# Reading an antibody's grip on a GIY-YIG domain

What should an antibody do with a phenylalanine that sits on a loop, its aromatic ring within reach? That residue is the landmark of this site on a bacterial GIY-YIG domain-containing protein. The binder is an antibody Fv, a heavy and a light variable domain. Every structure and every verdict on binding here is computed; nothing has been measured.

Target: MYWIHRIGTFFNDEPGNYILAKEVEAGSWEAVYIGHTASLQKQLVDPEKEACAKQNGATHVHVHSTPTGESRRAAEQIDLVAKWRPVCNE

Starting design: VH: EVQLLESGGGLVQPGGSLRLSCAASGFTFDNYAMSWVRQAPGKGLEWVSAIDSEGDKTYYADSVKGRFTISRDNSKNTLYLQMNSLRAEDTAVYYCARKGWFGIGYFDLWGRGTLVTVSS VL: QSVLTQPPSVSAAPGQKVTISCSGSSSNLGDSGFSWYQQLPGTAPKLLIYDNKYRPSGIPDRFSGSKSGTSATLGITGLQTGDEADYYCGTFDYSLLAQVFGGGTKLTVL

Structure prediction before any mutation:
């Protein structure tokens, strides 16, 4: 289950997957960047991904806290990237 | 065109109150966490408080906990700092600062500051 | 209380290089990455470096940053008289949920 927050939200120190998104219609989202992290609180992102997400109009982050491990978070990211083909995932 | 402009500073007696405002323009205010950072005359930078983009979570320096309240009104593109029970050591220039998007530990835009003087 | 320690002052001649150190007092410091700010006399701070080594747009590459453990270093090459300013390091302490700044370093270009 993904929770929707505005970019700039403070998260607890939990591992998870995240989707930077823009709203294209009410309740309808376009994925801009998809990642995973050991800490949602730190939100570790490269400068070029930040710039790309800004240029492409991201406003929200969808998060799924996944305490099960790095390999499962990486697999979830791969599946989501393949499905949504976000512009900022090279 | 991108700017932050603080207001509401002034002279106040110890135990008094002030409310600072920070008007944001030229960017989507709702996308950013915000902070107040202060600087006493001739001294270094001291972080005061932070608020996330939705206004849900707030953090405070120990020196101001229980006396200061950070808030925001995203419909007005404005950040606030309510300062109560003011003390002489609260005398400083107060800066409004925008936190960068990804990560908590840096401020990529600063206002010009507003001076608060607490003196009897 | 977490502390970032900077030398109070550094100086060098125009065209030379200088480094400014920022030493953390505990192992919690630096997890969010270090940032550096320039404060020219009578002005607000300006971001020079974020996340240890990245420059925002408009900051020339003669400004550089690095991190080693809980310590950070700002490097400035090709010093100009306009670089005379106070320089602050900063990072977020996740155990205290608080931003921490160093005490500042005054750079004099002689």
């Amino acid at each position: 289950m993904y929770w929707i927050h505005r970019i700039g939200t403070f998260f607890n120190d939990e591992p998870g997957n995240y989707i930077l998104a823009k709203e294209v219609e009410a309740g309808s989202w376009e994925a801009v960047y998809i990642g995973h992290t050991a800490s949602l609180q730190k939100q570790l992102v490269d400068p070029e991904k930040e710039a790309c997400a800004k240029q492409n109009g991201a406003t929200h982050v969808h998060v799924h806290s996944t305490p099960t491990g790095e390999s499962r978070r990486a697999a979830e990211q791969i599946d989501l990237v393949a499905k949504w083909r976000p512009v900022c995932n090279e | 065109e991108v700017q932050l402009l603080e207001s509401g500073g002034g002279l106040v007696q110890p135990g008094g109150s002030l409310r600072l405002s920070c008007a944001a323009s030229g960017f989507t205010f709702d996308n950013y966490a915000m902070s107040w950072v202060r600087q006493a005359p001739g001294k270094g930078l001291e972080w005061v408080s932070a608020i996330d983009s939705e206004g849900d979570k707030t953090y405070y320096a120990d020196s101001v906990k229980g006396r200061f309240t950070i808030s925001r009104d995203n419909s007005k593109n404005t950040l606030y700092l309510q300062m109560n029970s003011l003390r002489a050591e609260d005398t400083a220039v107060y800066y409004c600062a925008r936190k960068g998007w990804f990560g908590i530990g840096y401020f990529d835009l600063w206002g010009r500051g507003t001076l608060v003087t607490v003196s009897s | 209380q977490s502390v970032l320690t900077q030398p109070p002052s550094v100086s060098a001649a125009p065209g030379q290089k200088v480094t400014i150190s920022c030493s953390g007092s505990s192992s919690n410091l630096g997890d969010s990455g270090f940032s550096w700010y320039q404060q020219l006399p009578g002005t607000a701070p300006k971001l020079l470096i974020y996340d240890n080594k990245y420059r925002p747009s408009g900051i020339p590459d003669r400004f550089s940053g690095s991190k080693s453990g809980t310590s950070a270093t700002l490097g400035i090459t090709g010093l100009q008289t306009g670089d005379e300013a106070d320089y602050y390091c900063g990072t977020f302490d996740y155990s205290l949920l608080a931003q921490v700044f160093g005490g500042g370093t005054k750079l004099t270009v002689l």

The phenylalanine is F10. In the starting model, heavy-chain residues surround it: A33, A50, D52, K57, Y59, K99 and I104. The light chain sits to one side, over Q41, K42 and P47. Residues marked heavy or light belong to the binder, numbered sequentially along each chain; the others belong to the target. Each step replaces two residues of the reference, the best design so far, so its outcome belongs to the pair.

## The loop backbone and the E50 helix

What if the residue hugging the loop loses its side chain? Heavy S53 hydrogen-bonds to the backbone of I7 and T9 and lies against G8; light Y94 rests on Q41 and K42. The replacements are heavy S53G and light Y94S. Predicted binding is much weaker, and the reference stays. The model finds no placement it trusts, so new contacts can't be read. Glycine has no side chain to hydrogen-bond with, which is a likely part of the loss.

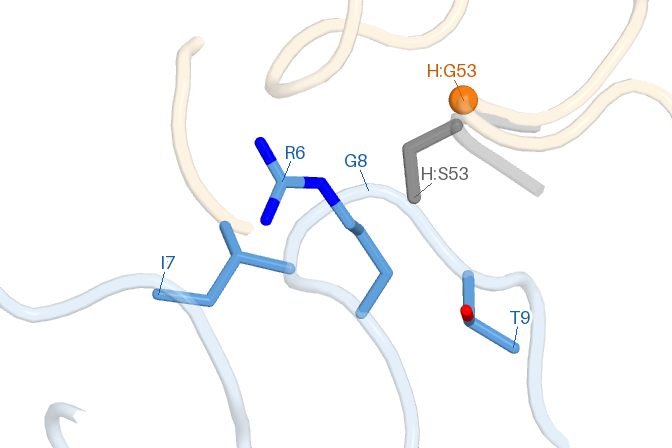
Close-up of heavy S53G, with the old side chain gray, the new one orange and the target's R6, I7, G8 and T9 blue. Here and below, any dashes link polar atoms that lie close in one sampled model; the text counts only contacts that most of the models share.

Can the center do without an acid and a large ring? Heavy D52 contacts T9 and F10 and hydrogen-bonds to F10's backbone, while heavy W101 covers I7, E50, A53 and K54. Take heavy D52M with heavy W101G. The modelled interface deteriorates badly, and the reference stands. Again no reliable pose emerges. Losing both a charge and a broad aromatic surface probably costs a good deal.

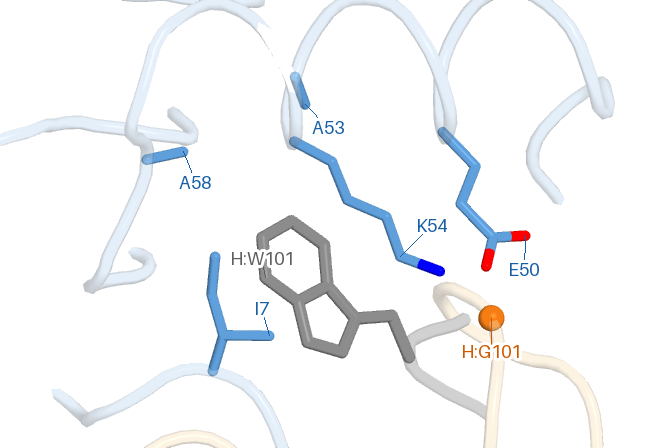
Close-up of heavy W101G, laid onto the earlier design's pose, with the target's I7, E50, A53, K54 and A58.

Would a flexible, greasy side chain serve as well as the tryptophan? Heavy W101M tests that, alongside heavy Y106F, which removes the hydroxyl of a tyrosine hydrogen-bonded to E50. This pair is far less likely to bind, by the model, and is dropped. With no dependable pose, the reason stays open; methionine's lack of an aromatic ring is one candidate.

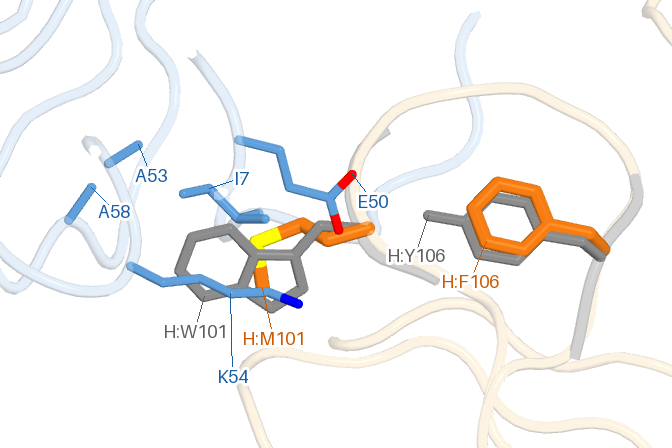
Close-up of heavy W101M and heavy Y106F, laid onto the earlier design's pose, with the target's I7, E50, A53, K54 and A58.

## From R6 to the light-chain edge

What suits the ground beside R6? Heavy N31 hydrogen-bonds to R6, and light G33 has no lasting contact. The replacements are heavy N31M and light G33K. Predicted binding is stronger, and this design becomes the reference. M31 now lies against R6 and T59, heavy D30 forms a salt bridge with R6, and light K33 only grazes Q43. The added contact around R6 is the likelier source of the gain, though the pair isn't separated.

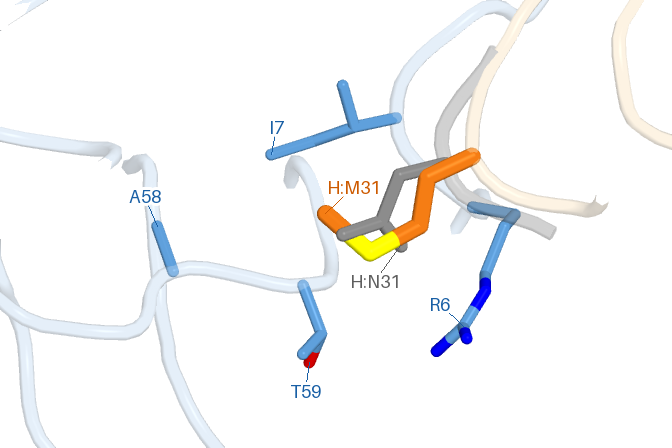
Close-up of heavy N31M, with the target's R6, I7, A58 and T59.

If heavy D52 needs its charge, will a longer acid do? Heavy D52E keeps the charge that sits by T9 and F10; light Y94F keeps the ring over Q41 and K42 but drops its hydroxyl. The pair comes out far behind in the prediction, so the reference holds. No trustworthy pose survives. Perhaps the extra length fits poorly beside F10.

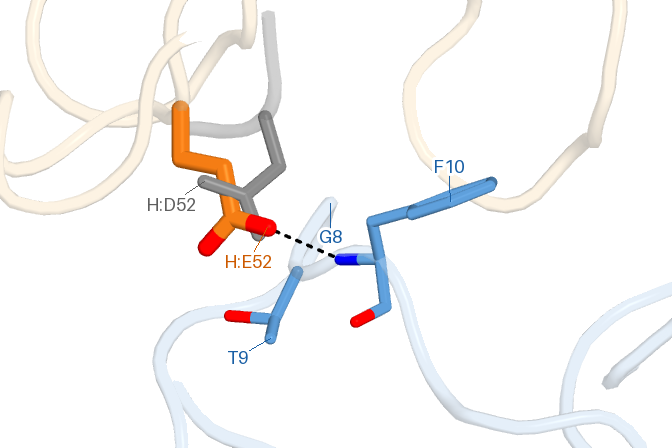
Close-up of heavy D52E, with the target's G8, T9 and F10.

And a shorter side chain with no charge at all? Heavy D52A removes the group that bonds to F10's backbone, and light L97T alters a residue that only brushes Q41. The change is predicted to impair binding severely, and it isn't kept. The pose is lost here too. Alanine's side chain cannot hydrogen-bond, a plausible cause given how little light L97 touches.

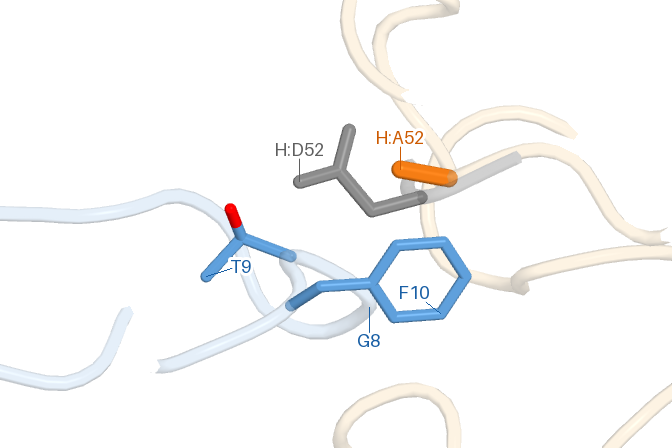
Close-up of heavy D52A, with the target's G8, T9 and F10.

Could the light chain use a positive charge? Light Y94R replaces the tyrosine resting on Q41 and K42, and heavy Y59H replaces one lying against F10. Predicted binding is much weaker; the reference remains. This time the contacts are visible. H59 still meets F10, and R94 forms a salt bridge with D13 but sits near K42. Heavy K57 trades its hydrogen bond to N12 for one to F10's backbone, and heavy M31 leaves R6. Repulsion between R94 and K42 may contribute.

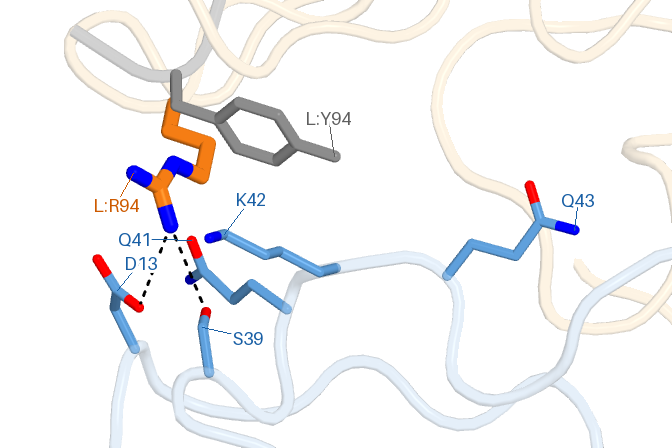
Close-up of light Y94R, with the target's D13, S39, Q41, K42 and Q43.

What about bulk on the loop-facing strand? Heavy S53, now hydrogen-bonded to the backbone of I7, G8 and T9, becomes leucine (S53L). Heavy K57, which lies on F10 and hydrogen-bonds to N12, becomes tyrosine (K57Y). The modelled interface deteriorates sharply, and neither replacement is carried forward. No firm pose is left to inspect. Leucine is larger and its side chain can't hydrogen-bond, so it looks ill-suited to this polar stretch.

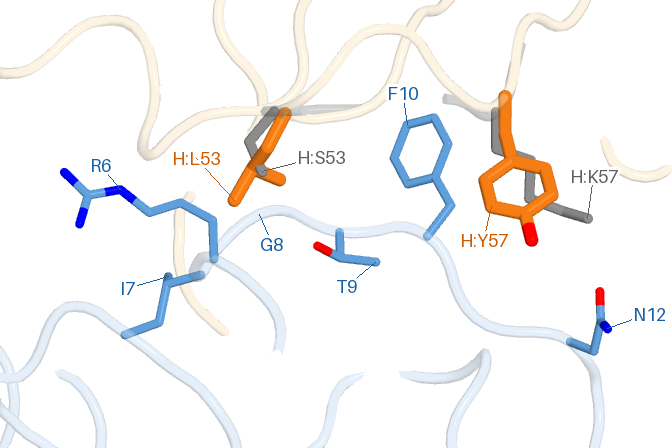
Close-up of heavy S53L and heavy K57Y, laid onto the earlier design's pose, with the target's R6, I7, G8, T9, F10 and N12.

## Acids, rings and the A53–A58 surface

Does an acid's length matter opposite R6? Heavy E54 lies against R6 and hydrogen-bonds to its backbone; light Y54 rests on P47. Try heavy E54D with light Y54R. The pair is less likely to bind, by the model, and the reference stays. D54 merely grazes T9, and heavy M31 loses R6, although heavy D30 now rests on it. Light R54 keeps P47 and adds a salt bridge with E48. The shorter acid probably falls short of R6.

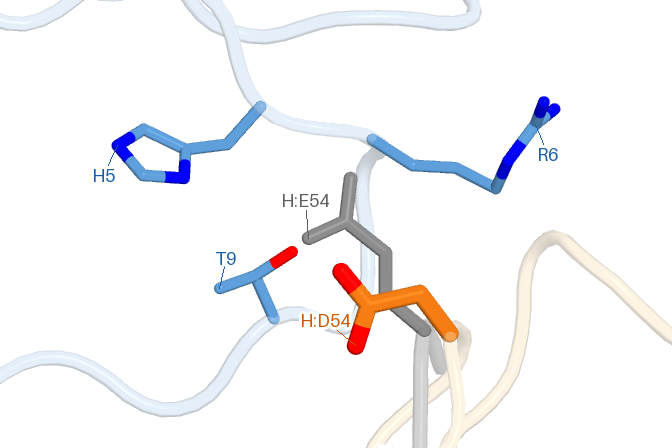
Close-up of heavy E54D, with the target's H5, R6 and T9.

Can one aromatic ring stand in for another? Heavy Y59W puts a larger ring where tyrosine meets F10, while heavy W101R removes the ring over I7, E50, A53, K54 and A58. The prediction puts this pair far behind, and the reference is unchanged. There is no credible pose to examine. Loss of the ring at 101 is a reasonable suspect, but the larger one at 59 can't be cleared.

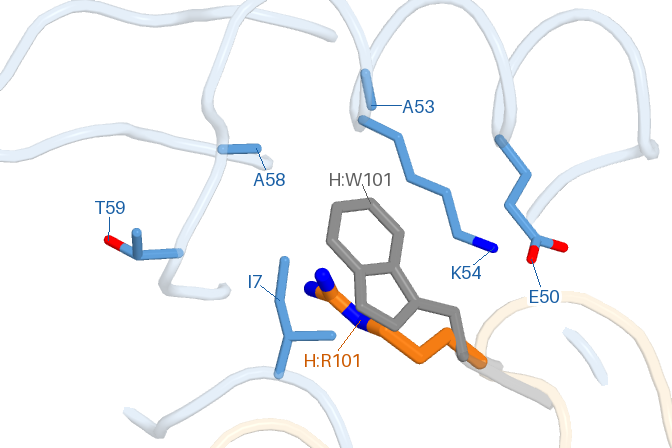
Close-up of heavy W101R, laid onto the earlier design's pose, with the target's I7, E50, A53, K54, A58 and T59.

Then what if position 101 keeps a ring, but a smaller one? Heavy W101Y does this, and heavy G103H adds a side chain where glycine makes no lasting contact. Predicted binding is essentially unchanged, so the reference keeps its place. Y101 still covers I7, E50 and K54 and hydrogen-bonds to A58's backbone; H103 lies on Q43. Tyrosine's aromatic character likely preserves much of tryptophan's role.

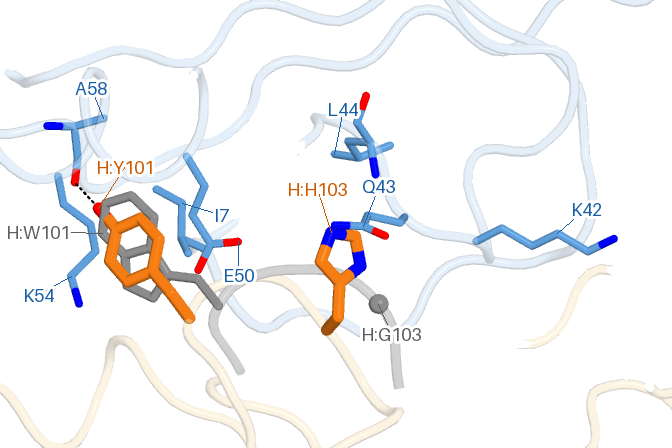
Close-up of heavy W101Y and heavy G103H, with the target's I7, K42, Q43, L44, E50, K54 and A58.

How much rides on the salt bridge to R6? Heavy D30S removes the acid that makes it, and heavy W101P removes the ring from the helix side. Together they are predicted to impair binding greatly, and the reference survives. No pose can be relied on. Serine carries no charge to pair with R6 and proline has no aromatic ring; either could matter.

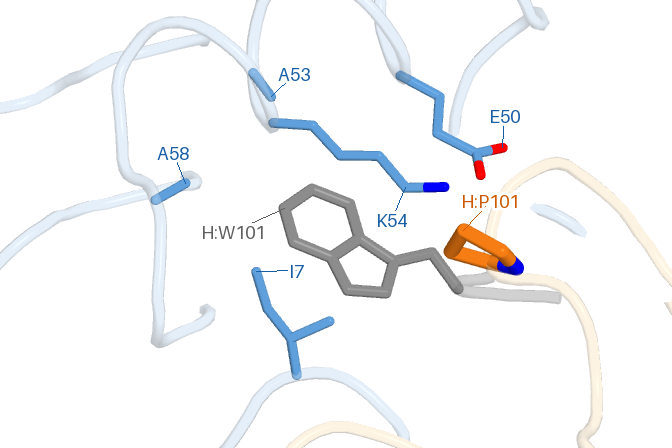
Close-up of heavy W101P, laid onto the earlier design's pose, with the target's I7, E50, A53, K54 and A58.

Might F10 prefer a ring for a neighbor at position 52? Heavy D52F offers one in place of the acid bonded to F10's backbone. Light D31L, meanwhile, removes the partner of K42's salt bridge. Predicted binding is much weaker, and the reference is retained. The model can't place the complex with confidence. Both replacements give up a negative charge, a likely handicap here.

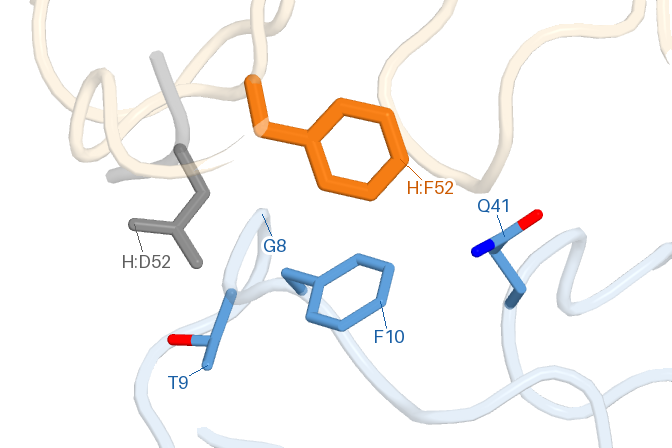
Close-up of heavy D52F, with the target's G8, T9, F10 and Q41.

## The CDR-H3 tip and the Q43 side

Is there room to trim the tip of CDR-H3? Heavy F102 lies on I7, L20, V45 and E50, and heavy I104 on F10. The replacements are heavy F102L and heavy I104V. The modelled interface improves, and the pair enters the reference. L102 keeps I7, L20 and E50, and its backbone hydrogen-bonds to E50; V104 just skims Q41, K42 and Q43. Elsewhere, heavy Y32 hydrogen-bonds to K54 and light D31 lies closer on K42. The smaller side chains may let the loop settle better.

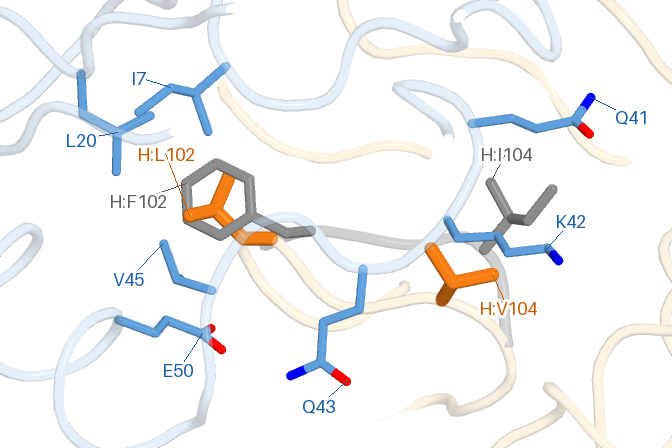
Close-up of heavy F102L and heavy I104V, with the target's I7, L20, Q41, K42, Q43, V45 and E50.

Does the light chain need an acid near E50? Light D51 hydrogen-bonds to Q43 and rests on P47, but its charge lies close to E50's. Light D51S is paired with heavy A33G, at a spot touching F10. The pair comes out ahead in the prediction and becomes the reference. S51 keeps both Q43 and P47, while G33 only skirts G8 and F10. Relief of repulsion with E50 is a likely help.

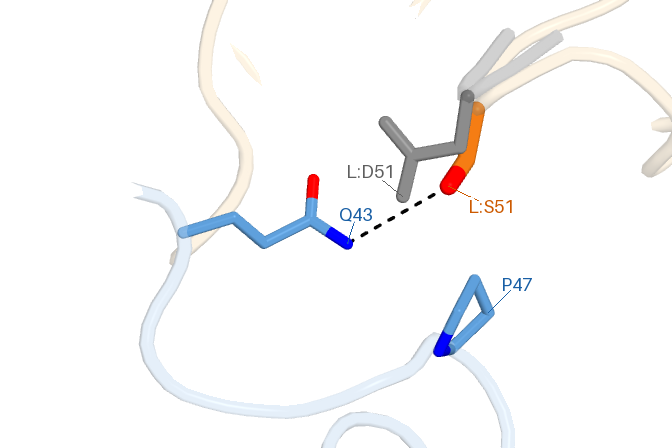
Close-up of light D51S, with the target's Q43 and P47.

Can the R6 side and the CDR-H3 tip change together? Heavy D30P replaces the acid paired with R6, and heavy L102M replaces the leucine over I7, L20 and E50. This is far less likely to bind, by the model, and the reference stays. P30 just brushes R6 and I7, and heavy M31 leaves R6. M102 reaches L44 as well as I7, L20 and E50, but its backbone bond to E50 is gone; heavy Y106 bonds there instead. Losing the charge opposite R6 probably hurts.

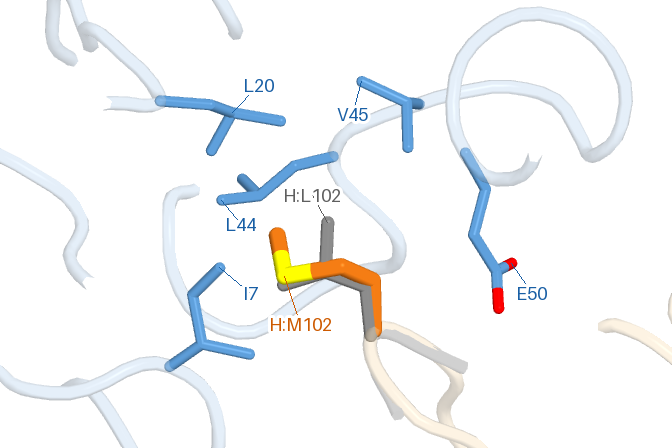
Close-up of heavy L102M, with the target's I7, L20, L44, V45 and E50.

Finally, can a small polar residue replace heavy E54, and a wider ring replace light Y94? Heavy E54T gives up the acid on R6; light Y94W changes the ring on Q41 and K42. Predicted binding is much weaker, and the reference is kept. T54 only grazes R6 and T9. W94 still covers Q41 and K42, but heavy V104 loses Q43 and light S51 loses P47. Threonine's missing charge is a fair suspect.

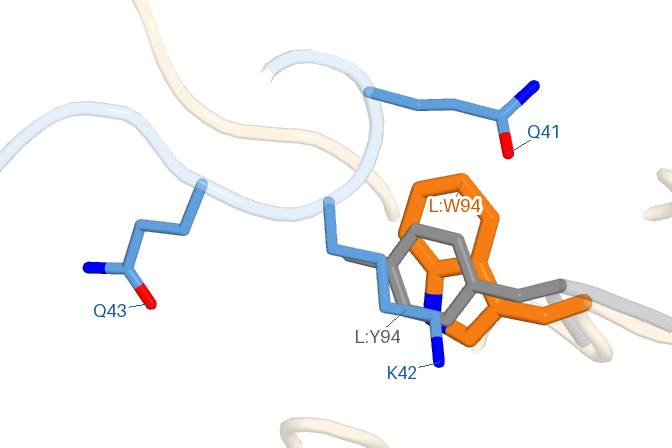
Close-up of light Y94W, with the target's Q41, K42 and Q43.

The overall best is therefore the design set by heavy A33G with light D51S. It also carries heavy N31M, F102L and I104V, and light G33K. Its predicted binding is far stronger than the starting design's.

Final design: VH: EVQLLESGGGLVQPGGSLRLSCAASGFTFDMYGMSWVRQAPGKGLEWVSAIDSEGDKTYYADSVKGRFTISRDNSKNTLYLQMNSLRAEDTAVYYCARKGWLGVGYFDLWGRGTLVTVSS VL: QSVLTQPPSVSAAPGQKVTISCSGSSSNLGDSKFSWYQQLPGTAPKLLIYSNKYRPSGIPDRFSGSKSGTSATLGITGLQTGDEADYYCGTFDYSLLAQVFGGGTKLTVL

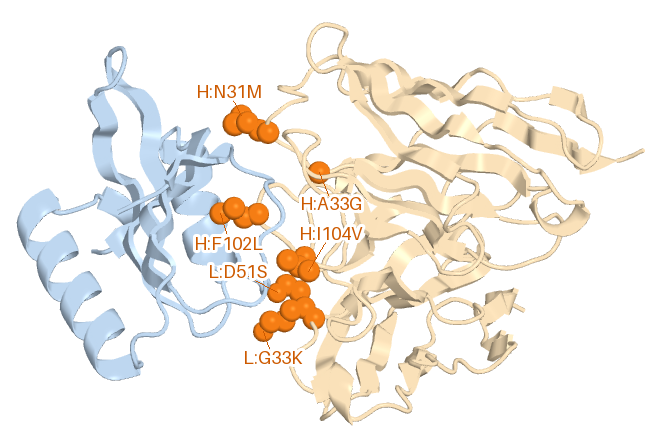
The whole final complex, target pale blue and binder pale orange, with the side chains that differ from the start as orange spheres.

## What this target wants from a binder

Around F10, the predictions favor aspartate at heavy 52. Methionine, glutamate, alanine and phenylalanine all fare much worse there, each alongside a second replacement. Next to it, heavy 53 appears to want a small side chain that can hydrogen-bond to the loop backbone: neither glycine nor leucine holds up.

R6 calls for acids. Aspartate at heavy 30 and glutamate at heavy 54 look worth keeping, since every replacement tried at either position belongs to a losing pair. Methionine at heavy 31 adds a nonpolar contact beside them.

Over I7, E50 and K54, heavy 101 should carry an aromatic ring. Tryptophan and tyrosine come out level, whereas glycine, methionine, arginine and proline all sit in pairs that do much worse. At the tip, leucine at 102 and valine at 104 are favored as a pair.

On the light chain, keep tyrosine at 94, though with less certainty: serine, phenylalanine, arginine and tryptophan all lose, but never alone, and the tryptophan keeps its contacts. Aspartate at 31 suits K42, and serine at 51 meets Q43 and P47 without bringing a negative charge near E50.

What to avoid, then? The predictions speak against removing the acids that face R6 and F10's backbone, filling the space at heavy 53, stripping the ring from heavy 101, and placing a positive charge beside K42.